Nanobody recognition of an archaeal ATP-binding protein

The target, an ATP-binding protein from Candidatus Woesearchaeota (possibly one domain of it): METLHQKSPSKMEIFTAIQVCYELNEDNRKREFAGLIGAMKRLRLTKGIILTYDQEDELKIGGKPVVIKPVWKWLVECSHNQ

The starting nanobody: QVQLVESGGGLVQPGGSLRLSCAASGIEFSIYAIGWYRQAPGKQRELVARSLNDGSTFYADSVKGRFTISRDNDKSTVYLQMNSLKPEDTAVYYCNIYAYHFEEGTLEYSWGQGTQVTVSS

Structure prediction before any mutation:
């Protein structure tokens, strides 16, 4: 489980917590979300992202978006925002 | 553990309507986010509509104006009214619930078994 802190300079957006895993499943979902939500709370971040191989979803937890997104899609979006 | 049972799927012609139901047991609906997802063959499961516990709703762009999510907390049931159905809406539709319990630091997250919707002339 990896958590990244990213600032998006092209949009002047505030901080996003980023976590990477291959797949969210019943064995790891609680741990991955707990790690991400814990980081968001500790660092006062307003958005969380979990990067996966091919899963996509969007949740709202404590009023803040938590997005599940394929790595390839996130990379395309980052290159567009350069 | 929560159990979710979807019903109301079937075969319908383009332009037709269906109403899906998802009955839940073992939970207090008022604290959960409840949603409908769909998965067509060879595609990833996608969020279609969600009813959050604060009363707000979300719809995918592809279904806005055609689909309506509603919930009845007394019956522990969520509904998806699907109007103006298109062949592209053909998929297995799944009910999902989640709640994050901040006191325990845990996510509750469950799926139903799914109900088939087929839109074909």
């Amino acid at each position: 489980m990896e958590t990244l802190h990213q600032k998006s300079p092209s949009k002047m957006e505030i901080f996003t917590a980023i976590q990477v895993c291959y797949e969210l499943n019943e064995d790891n979902r609680k741990r991955e979300f707990a790690g991400l939500i814990g980081a968001m709370k500790r660092l006062r971040l307003t958005k969380g992202i979990i990067l996966t191989y091919d899963q996509e979803d969007e949740l709202k937890i404590g009023g803040k978006p938590v997005v599940i997104k394929p790595v390839w899609k996130w990379l395309v979006e980052c290159s567009h925002n350069q | 553990q929560v159990q979710l049972v979807e019903s109301g799927g079937g075969l319908v012609q383009p332009g037709g309507s269906l109403r899906l139901s998802c009955a839940a047991s073992g939970i207090e609906f008022s604290i959960y986010a409840i949603g409908w997802y769909r998965q067509a063959p060879g595609k990833q499961r996608e969020l279609v509509a969600r009813s959050l516990n604060d009363g707000s709703t979300f719809y995918a762009d592809s279904v806005k104006g055609r689909f309506t999510i509603s919930r009845d907390n007394d019956k522990s049931t969520v509904y998806l009214q699907m109007n103006s159905l298109k062949p592209e809406d053909t998929a297995v539709y799944y009910c999902n619930i989640y709640a994050y319990h901040f006191e325990e630091g845990t996510l509750e997250y469950s799926w139903g078994q799914g109900t088939q919707v087929t839109v074909s002339s």

The site joins a helical face of the target, bearing Arg29, Phe33, Ala34 and Ile37, to a strand running from Asp57 to Ile61. The nanobody meets the helix with CDR3, and the strand with CDR2, CDR3 and framework Tyr37. Numbering is sequential along each chain, not by an antibody scheme. All structures and binding outcomes here are computed, and none is measured. The starting nanobody is the first working design.

1. With Y100H, F102V and Y109R, computed binding goes down sharply. Binder Tyr100 and Phe102 cover target Ile61, while Tyr109 hydrogen-bonds to target Asp57 and lies against Arg29. The new design has no reliable pose. Smaller side chains may leave Ile61 exposed, and an arginine could repel Arg29.

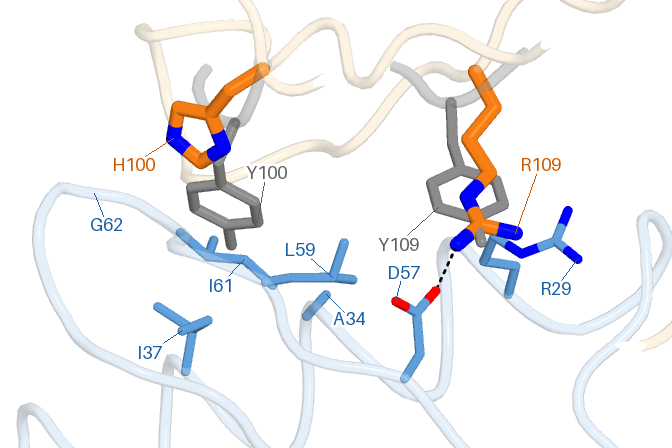
Y100H and Y109R near target Arg29, Ile37, Asp57 and Ile61, with old side chains gray, new ones orange and target residues blue. Each close-up shows one of several predicted models, with close polar atoms joined by dashes; the description keeps to bonds found in a majority of the models.

2. L52V and L107P make a much poorer predicted binder. Binder Leu52 rests on target Lys60, and Leu107 on target Arg29 and Phe33. The variant cannot be placed with confidence. Both replacements have less reach, and proline may also distort CDR3.

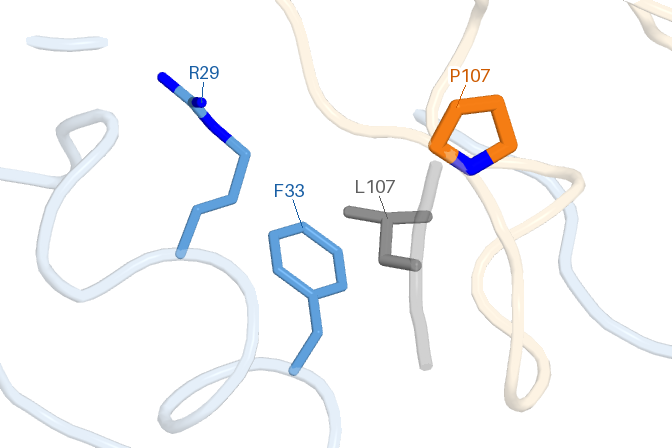
L107P, overlaid on the earlier pose, near target Arg29 and Phe33.

3. After L52Q, L107V and Y109M, predicted binding is reduced. The same leucines are lost, and methionine cannot reproduce the tyrosine's hydrogen bond to target Asp57. With the pose uncertain, no single loss can be blamed.

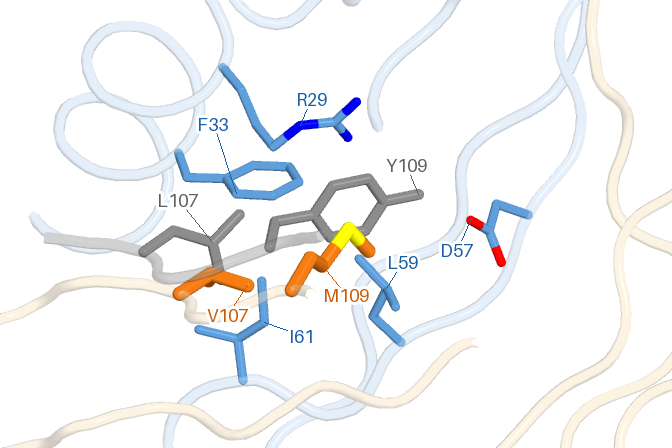
L107V and Y109M near target Arg29, Phe33 and Asp57.

4. L52R with L107F sends computed binding far down. Arginine puts positive charge where leucine met target Lys60, and phenylalanine may fit poorly against target Arg29 and Phe33. No dependable pose emerges to test either idea.

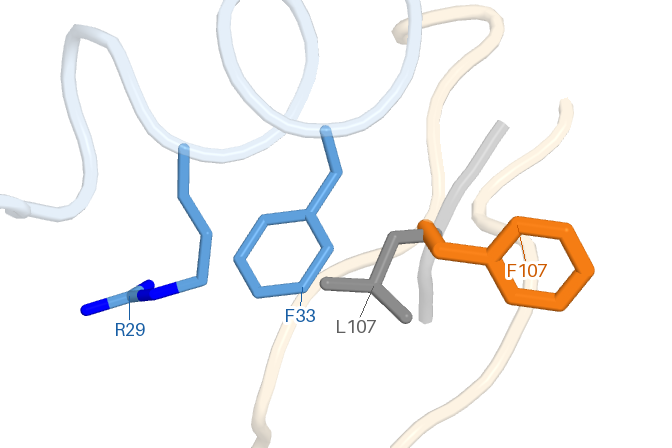
L107F, overlaid on the earlier pose, beside target Arg29 and Phe33.

5. Y98Q, G105S and Y109Q greatly reduce predicted binding. Binder Tyr98 lies on target Leu59 and hydrogen-bonds to the Lys60 backbone, whereas Gly105 only grazes target Ala34. The new pose is unresolved. Glutamine can form hydrogen bonds, but it lacks the broad packing face that both tyrosines probably supply.

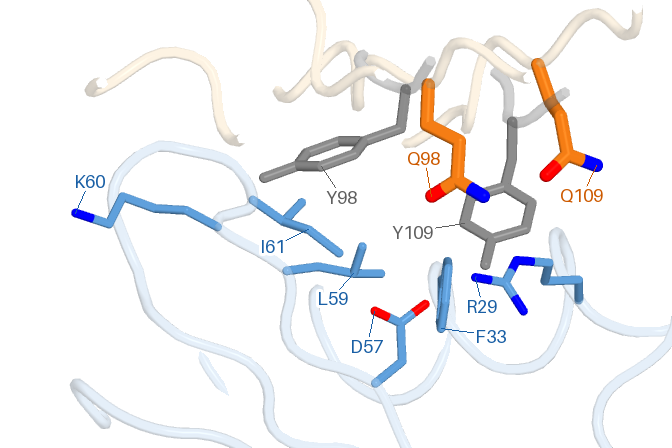
Y98Q and Y109Q near target Arg29, Asp57, Leu59 and Lys60.

6. The design carrying Y98R, Y100I and F102W is a far poorer predicted binder. It alters the aromatic residues covering target Ile37, Leu59 and Ile61, and finds no clear pose. Arginine's charge beside Leu59 is a plausible cause, though the edits are not separated.

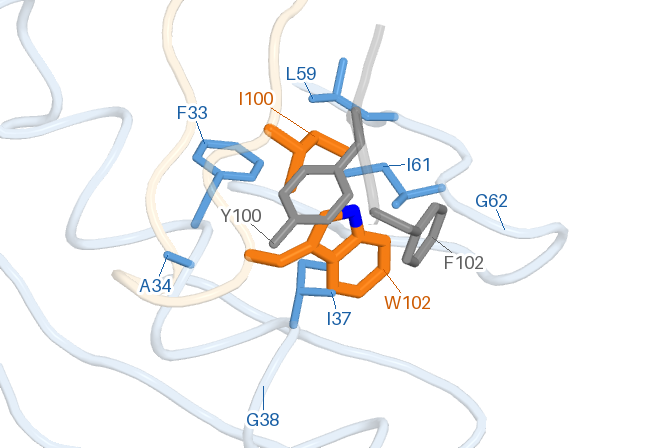
F102W and Y100I, overlaid on the earlier pose, near target Ile37, Leu59 and Ile61.

7. With Y98I, Y100H and F102Y, predicted binding is again much reduced, and the placement is unreliable. Isoleucine cannot make the side-chain hydrogen bond to the target Lys60 backbone. The other edits bring polar groups toward target Ile37 and Ile61, which may suit them badly.

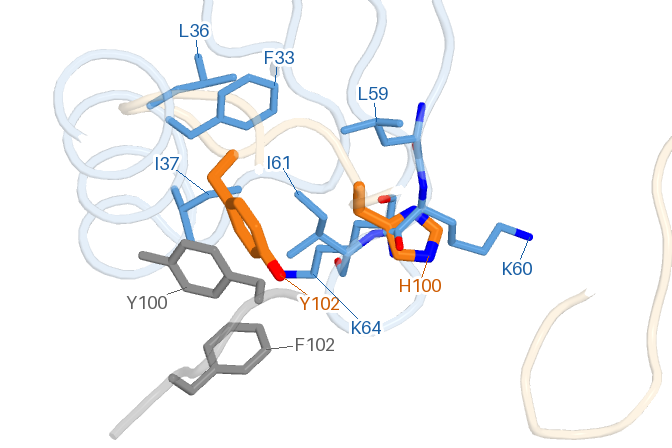
F102Y and Y100H, overlaid on the earlier pose, near target Ile37 and Ile61.

8. F102W and E103D raise computed binding, and this becomes the working design. Where phenylalanine touched target Ile61 and Gly62, the larger tryptophan spans Ile37 and Ile61, linking helix to strand. Binder residue 103 has no lasting contact before or after, while binder Gln44 gains a hydrogen bond to the target Asp54 backbone. Tryptophan is the likelier contributor, and its presence alone does not explain design 6.

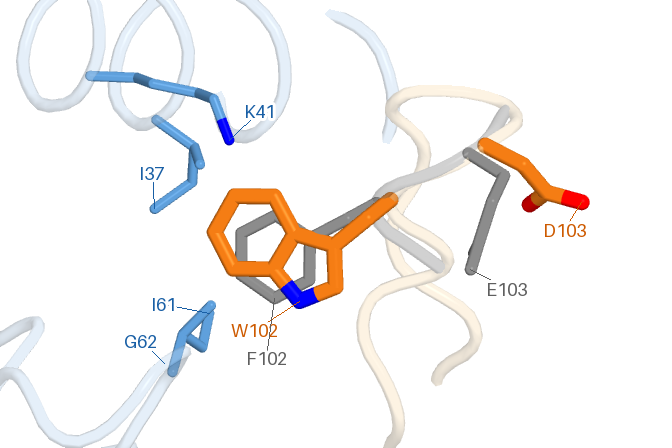
F102W and E103D near target Ile37, Lys41, Ile61 and Gly62.

9. Y98W, Y100K and Y109F reduce predicted binding severely. Both tyrosine hydroxyls that bonded to the target strand, at Lys60 and Asp57, are gone, and lysine brings charge toward target Ile37 and Ile61. Keeping rings at binder positions 98 and 109 is not enough here to hold a defined pose.

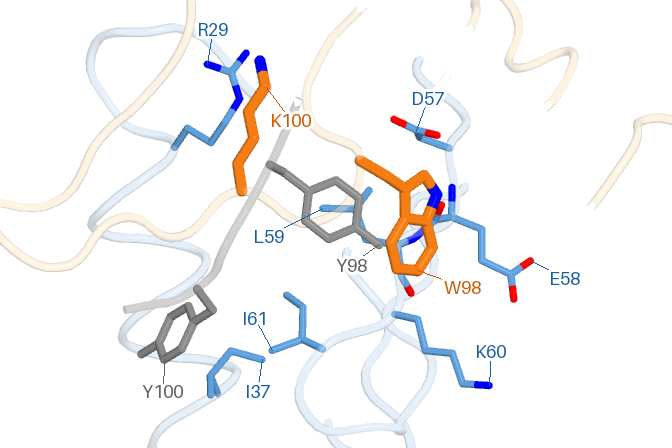
Y98W and Y100K, overlaid on the earlier pose, near target Ile37, Leu59, Lys60 and Ile61.

10. With N53D, Y100I and H101D, predicted binding is improved, and all three edits enter the working design. Isoleucine keeps the tyrosine's contacts with target Ile37 and Ile61, so this spot needs no ring. Neither aspartate engages the target steadily. The pose shifts: binder Leu47 meets target Glu56, and binder Gln44 now bonds to target Asp54 and Gln55, while binder Arg50 and Tyr98 lose their hydrogen bonds to the target backbone. The gain cannot be assigned to one edit, but Y98R now looks the likeliest liability in design 6.

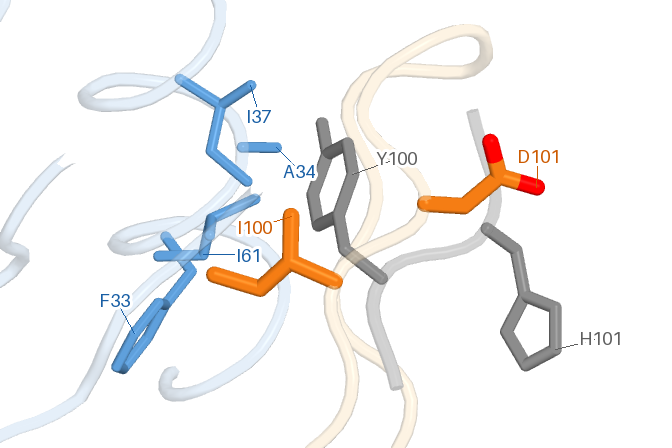
Y100I and H101D near target Phe33, Ile37 and Ile61.

11. A33S, G105L and T106D give a better predicted binder, which becomes the working design. Glycine only brushed the helix, whereas leucine settles against target Ala34 and Ile37, plausibly burying more nonpolar surface. Binder positions 33 and 106 give up faint contacts. Binder Tyr98 reaches target Ile68 and Trp102 reaches target Gly62, although hydrogen bonds from binder Gln44 and the Asp103 backbone disappear.

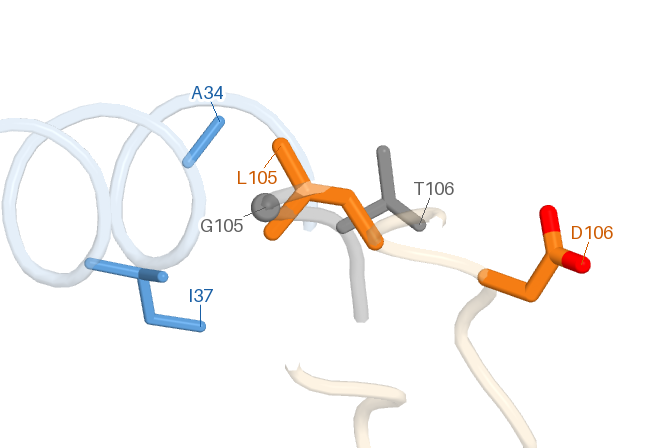
G105L and T106D beside target Ala34 and Ile37.

12. Computed binding drops steeply with R50K and L105E. Binder Arg50 forms a salt bridge with target Asp57 and lies along Leu59. Lysine keeps the charge but not the flat, branched tip, and glutamate puts an acid against target Ala34 and Ile37. Either could explain why no firm pose remains.

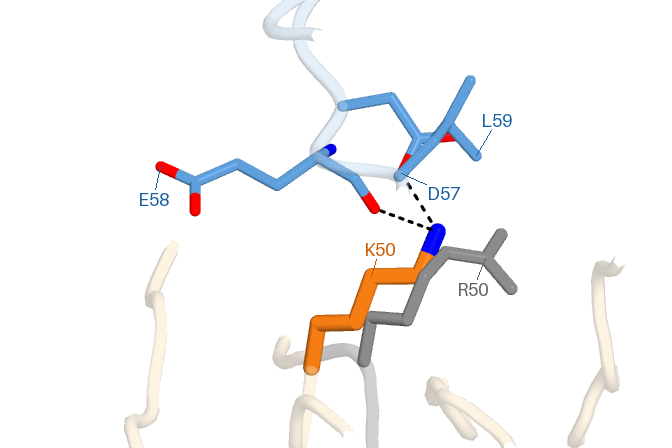
R50K near target Asp57, Glu58 and Leu59.

13. Y98K, I100Y and W102F yield a much poorer predicted binder. Binder Tyr98 by now hydrogen-bonds to target Arg29 and nestles among Phe33, Leu59 and Ile68, an unpromising setting for lysine. The other edits restore starting residues that once supported a pose. This design has no trustworthy one, so suspicion falls mainly on Y98K.

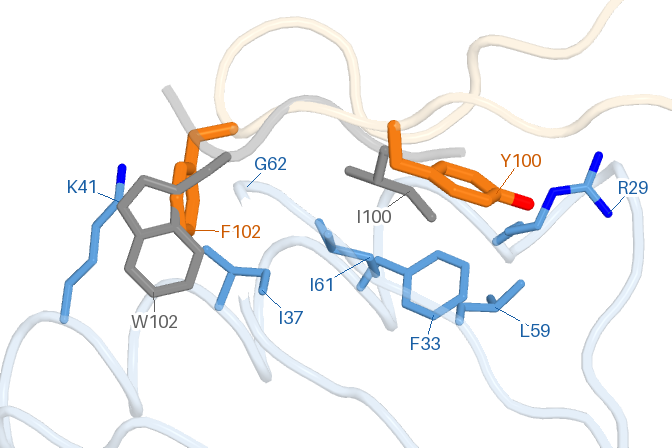
W102F and I100Y near target Phe33, Ile37, Lys41 and Ile61.

14. Under L52W, D54K and S56Q, predicted binding is greatly reduced. Binder Leu52 lies against target Leu59 and Lys60, binder Asp54 forms a salt bridge with that lysine, and binder Ser56 skims it. Charge reversal probably turns attraction into repulsion, and tryptophan may crowd the strand, but the new arrangement is uncertain.

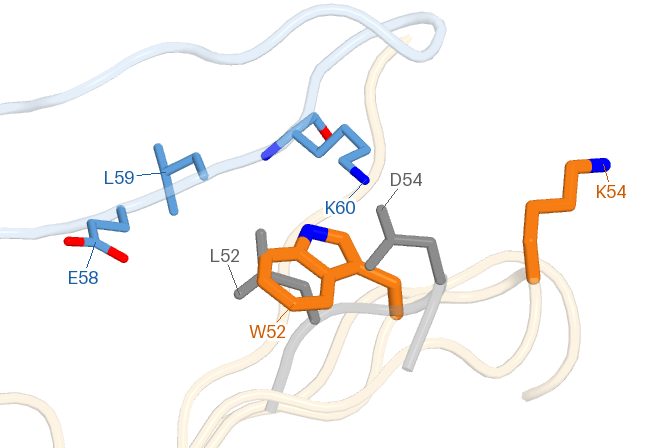
L52W and D54K beside target Glu58, Leu59 and Lys60.

15. E28I and I31T leave predicted binding essentially unchanged. Neither CDR1 position makes sustained contact with the target before or after, which probably explains the indifference. The edits are not kept.

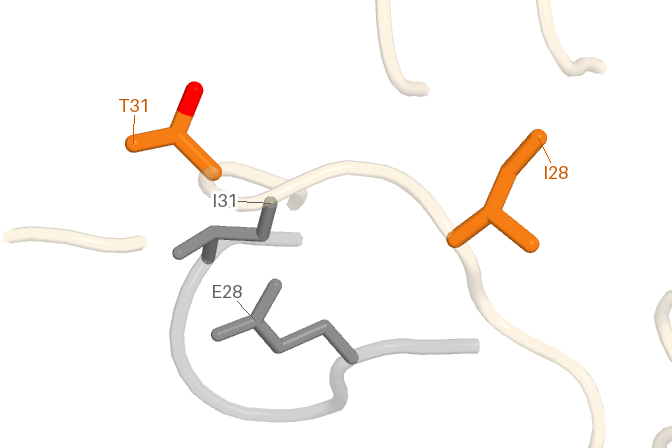
E28I and I31T, with the old binder overlaid on the new pose and no target residue close enough to draw.

16. R50F, L107F and Y109W take computed binding far down. Phenylalanine at binder position 50 cannot form the salt bridge to target Asp57. Larger rings also replace Leu107 and Tyr109, which both lean on target Arg29, the tyrosine adding a hydrogen bond. The pose is in doubt, and lost pairing or crowding could be responsible.

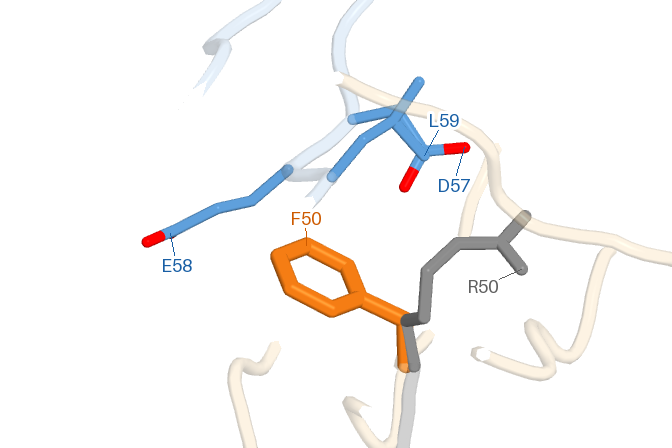
R50F, overlaid on the earlier pose, near target Asp57, Glu58 and Leu59.

17. With D53S, W102F and L105G, predicted binding is much reduced. Here a pose survives. Phenylalanine touches the same target residues as tryptophan, including Ile37, Met40, Lys41 and Ile61, but glycine gives up the leucine's hold on Ala34 and Ile37. Binder position 53 loses a faint contact with target Lys60, Tyr98 leaves target Ile68, and Tyr109 loses its hydrogen bond to target Arg29. Removing the leucine is the most visible cause, though the smaller ring may contribute.

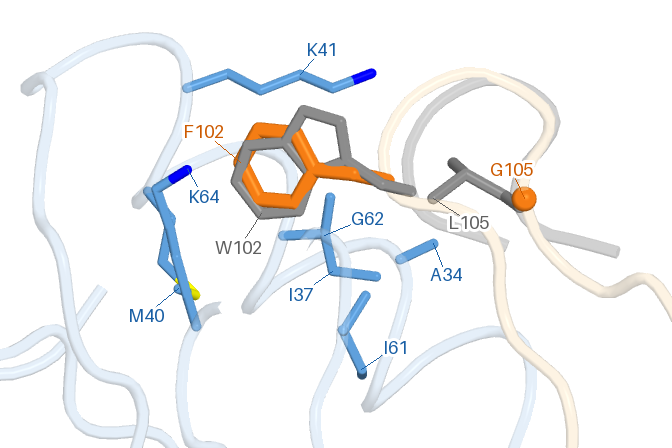
W102F and L105G near target Ala34, Ile37, Met40, Lys41 and Ile61.

Design 11 is the best overall, a far better predicted binder than the start, with a moderately confident modelled interface. It carries A33S, N53D, Y100I, H101D, F102W, E103D, G105L and T106D.

Its sequence: QVQLVESGGGLVQPGGSLRLSCAASGIEFSIYSIGWYRQAPGKQRELVARSLDDGSTFYADSVKGRFTISRDNDKSTVYLQMNSLKPEDTAVYYCNIYAIDWDELDLEYSWGQGTQVTVSS

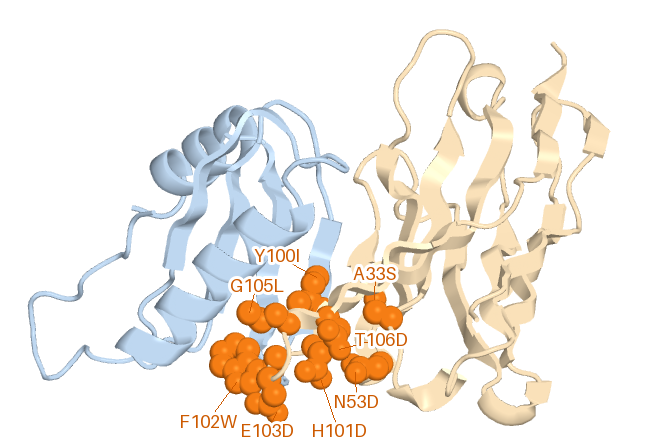
The final complex, with the target pale blue, the binder pale orange and side chains that differ from the start as orange spheres.

The predictions favor a binder that covers the target's nonpolar patch around Phe33, Ala34, Ile37 and Ile61, with isoleucine at position 100, tryptophan at 102 and leucine at 105. They favor keeping Tyr98 and Tyr109, whose rings and hydroxyls both find use near target Arg29, and the leucines at 52 and 107. Along the strand, they favor complementary polar partners: binder Arg50 and Tyr37 for target Asp57, and binder Asp54 for target Lys60. In the final model, binder Leu47 and Phe58 also rest on this edge, and binder Asp61 pairs with target Lys73.

The predictions argue against putting charge on the nonpolar patch, placing positive groups beside target Arg29 or Lys60, and replacing Arg50 or the tyrosines at 98 and 109, even with similar residues. Because every design changes several positions together, these preferences remain inferences from combined edits.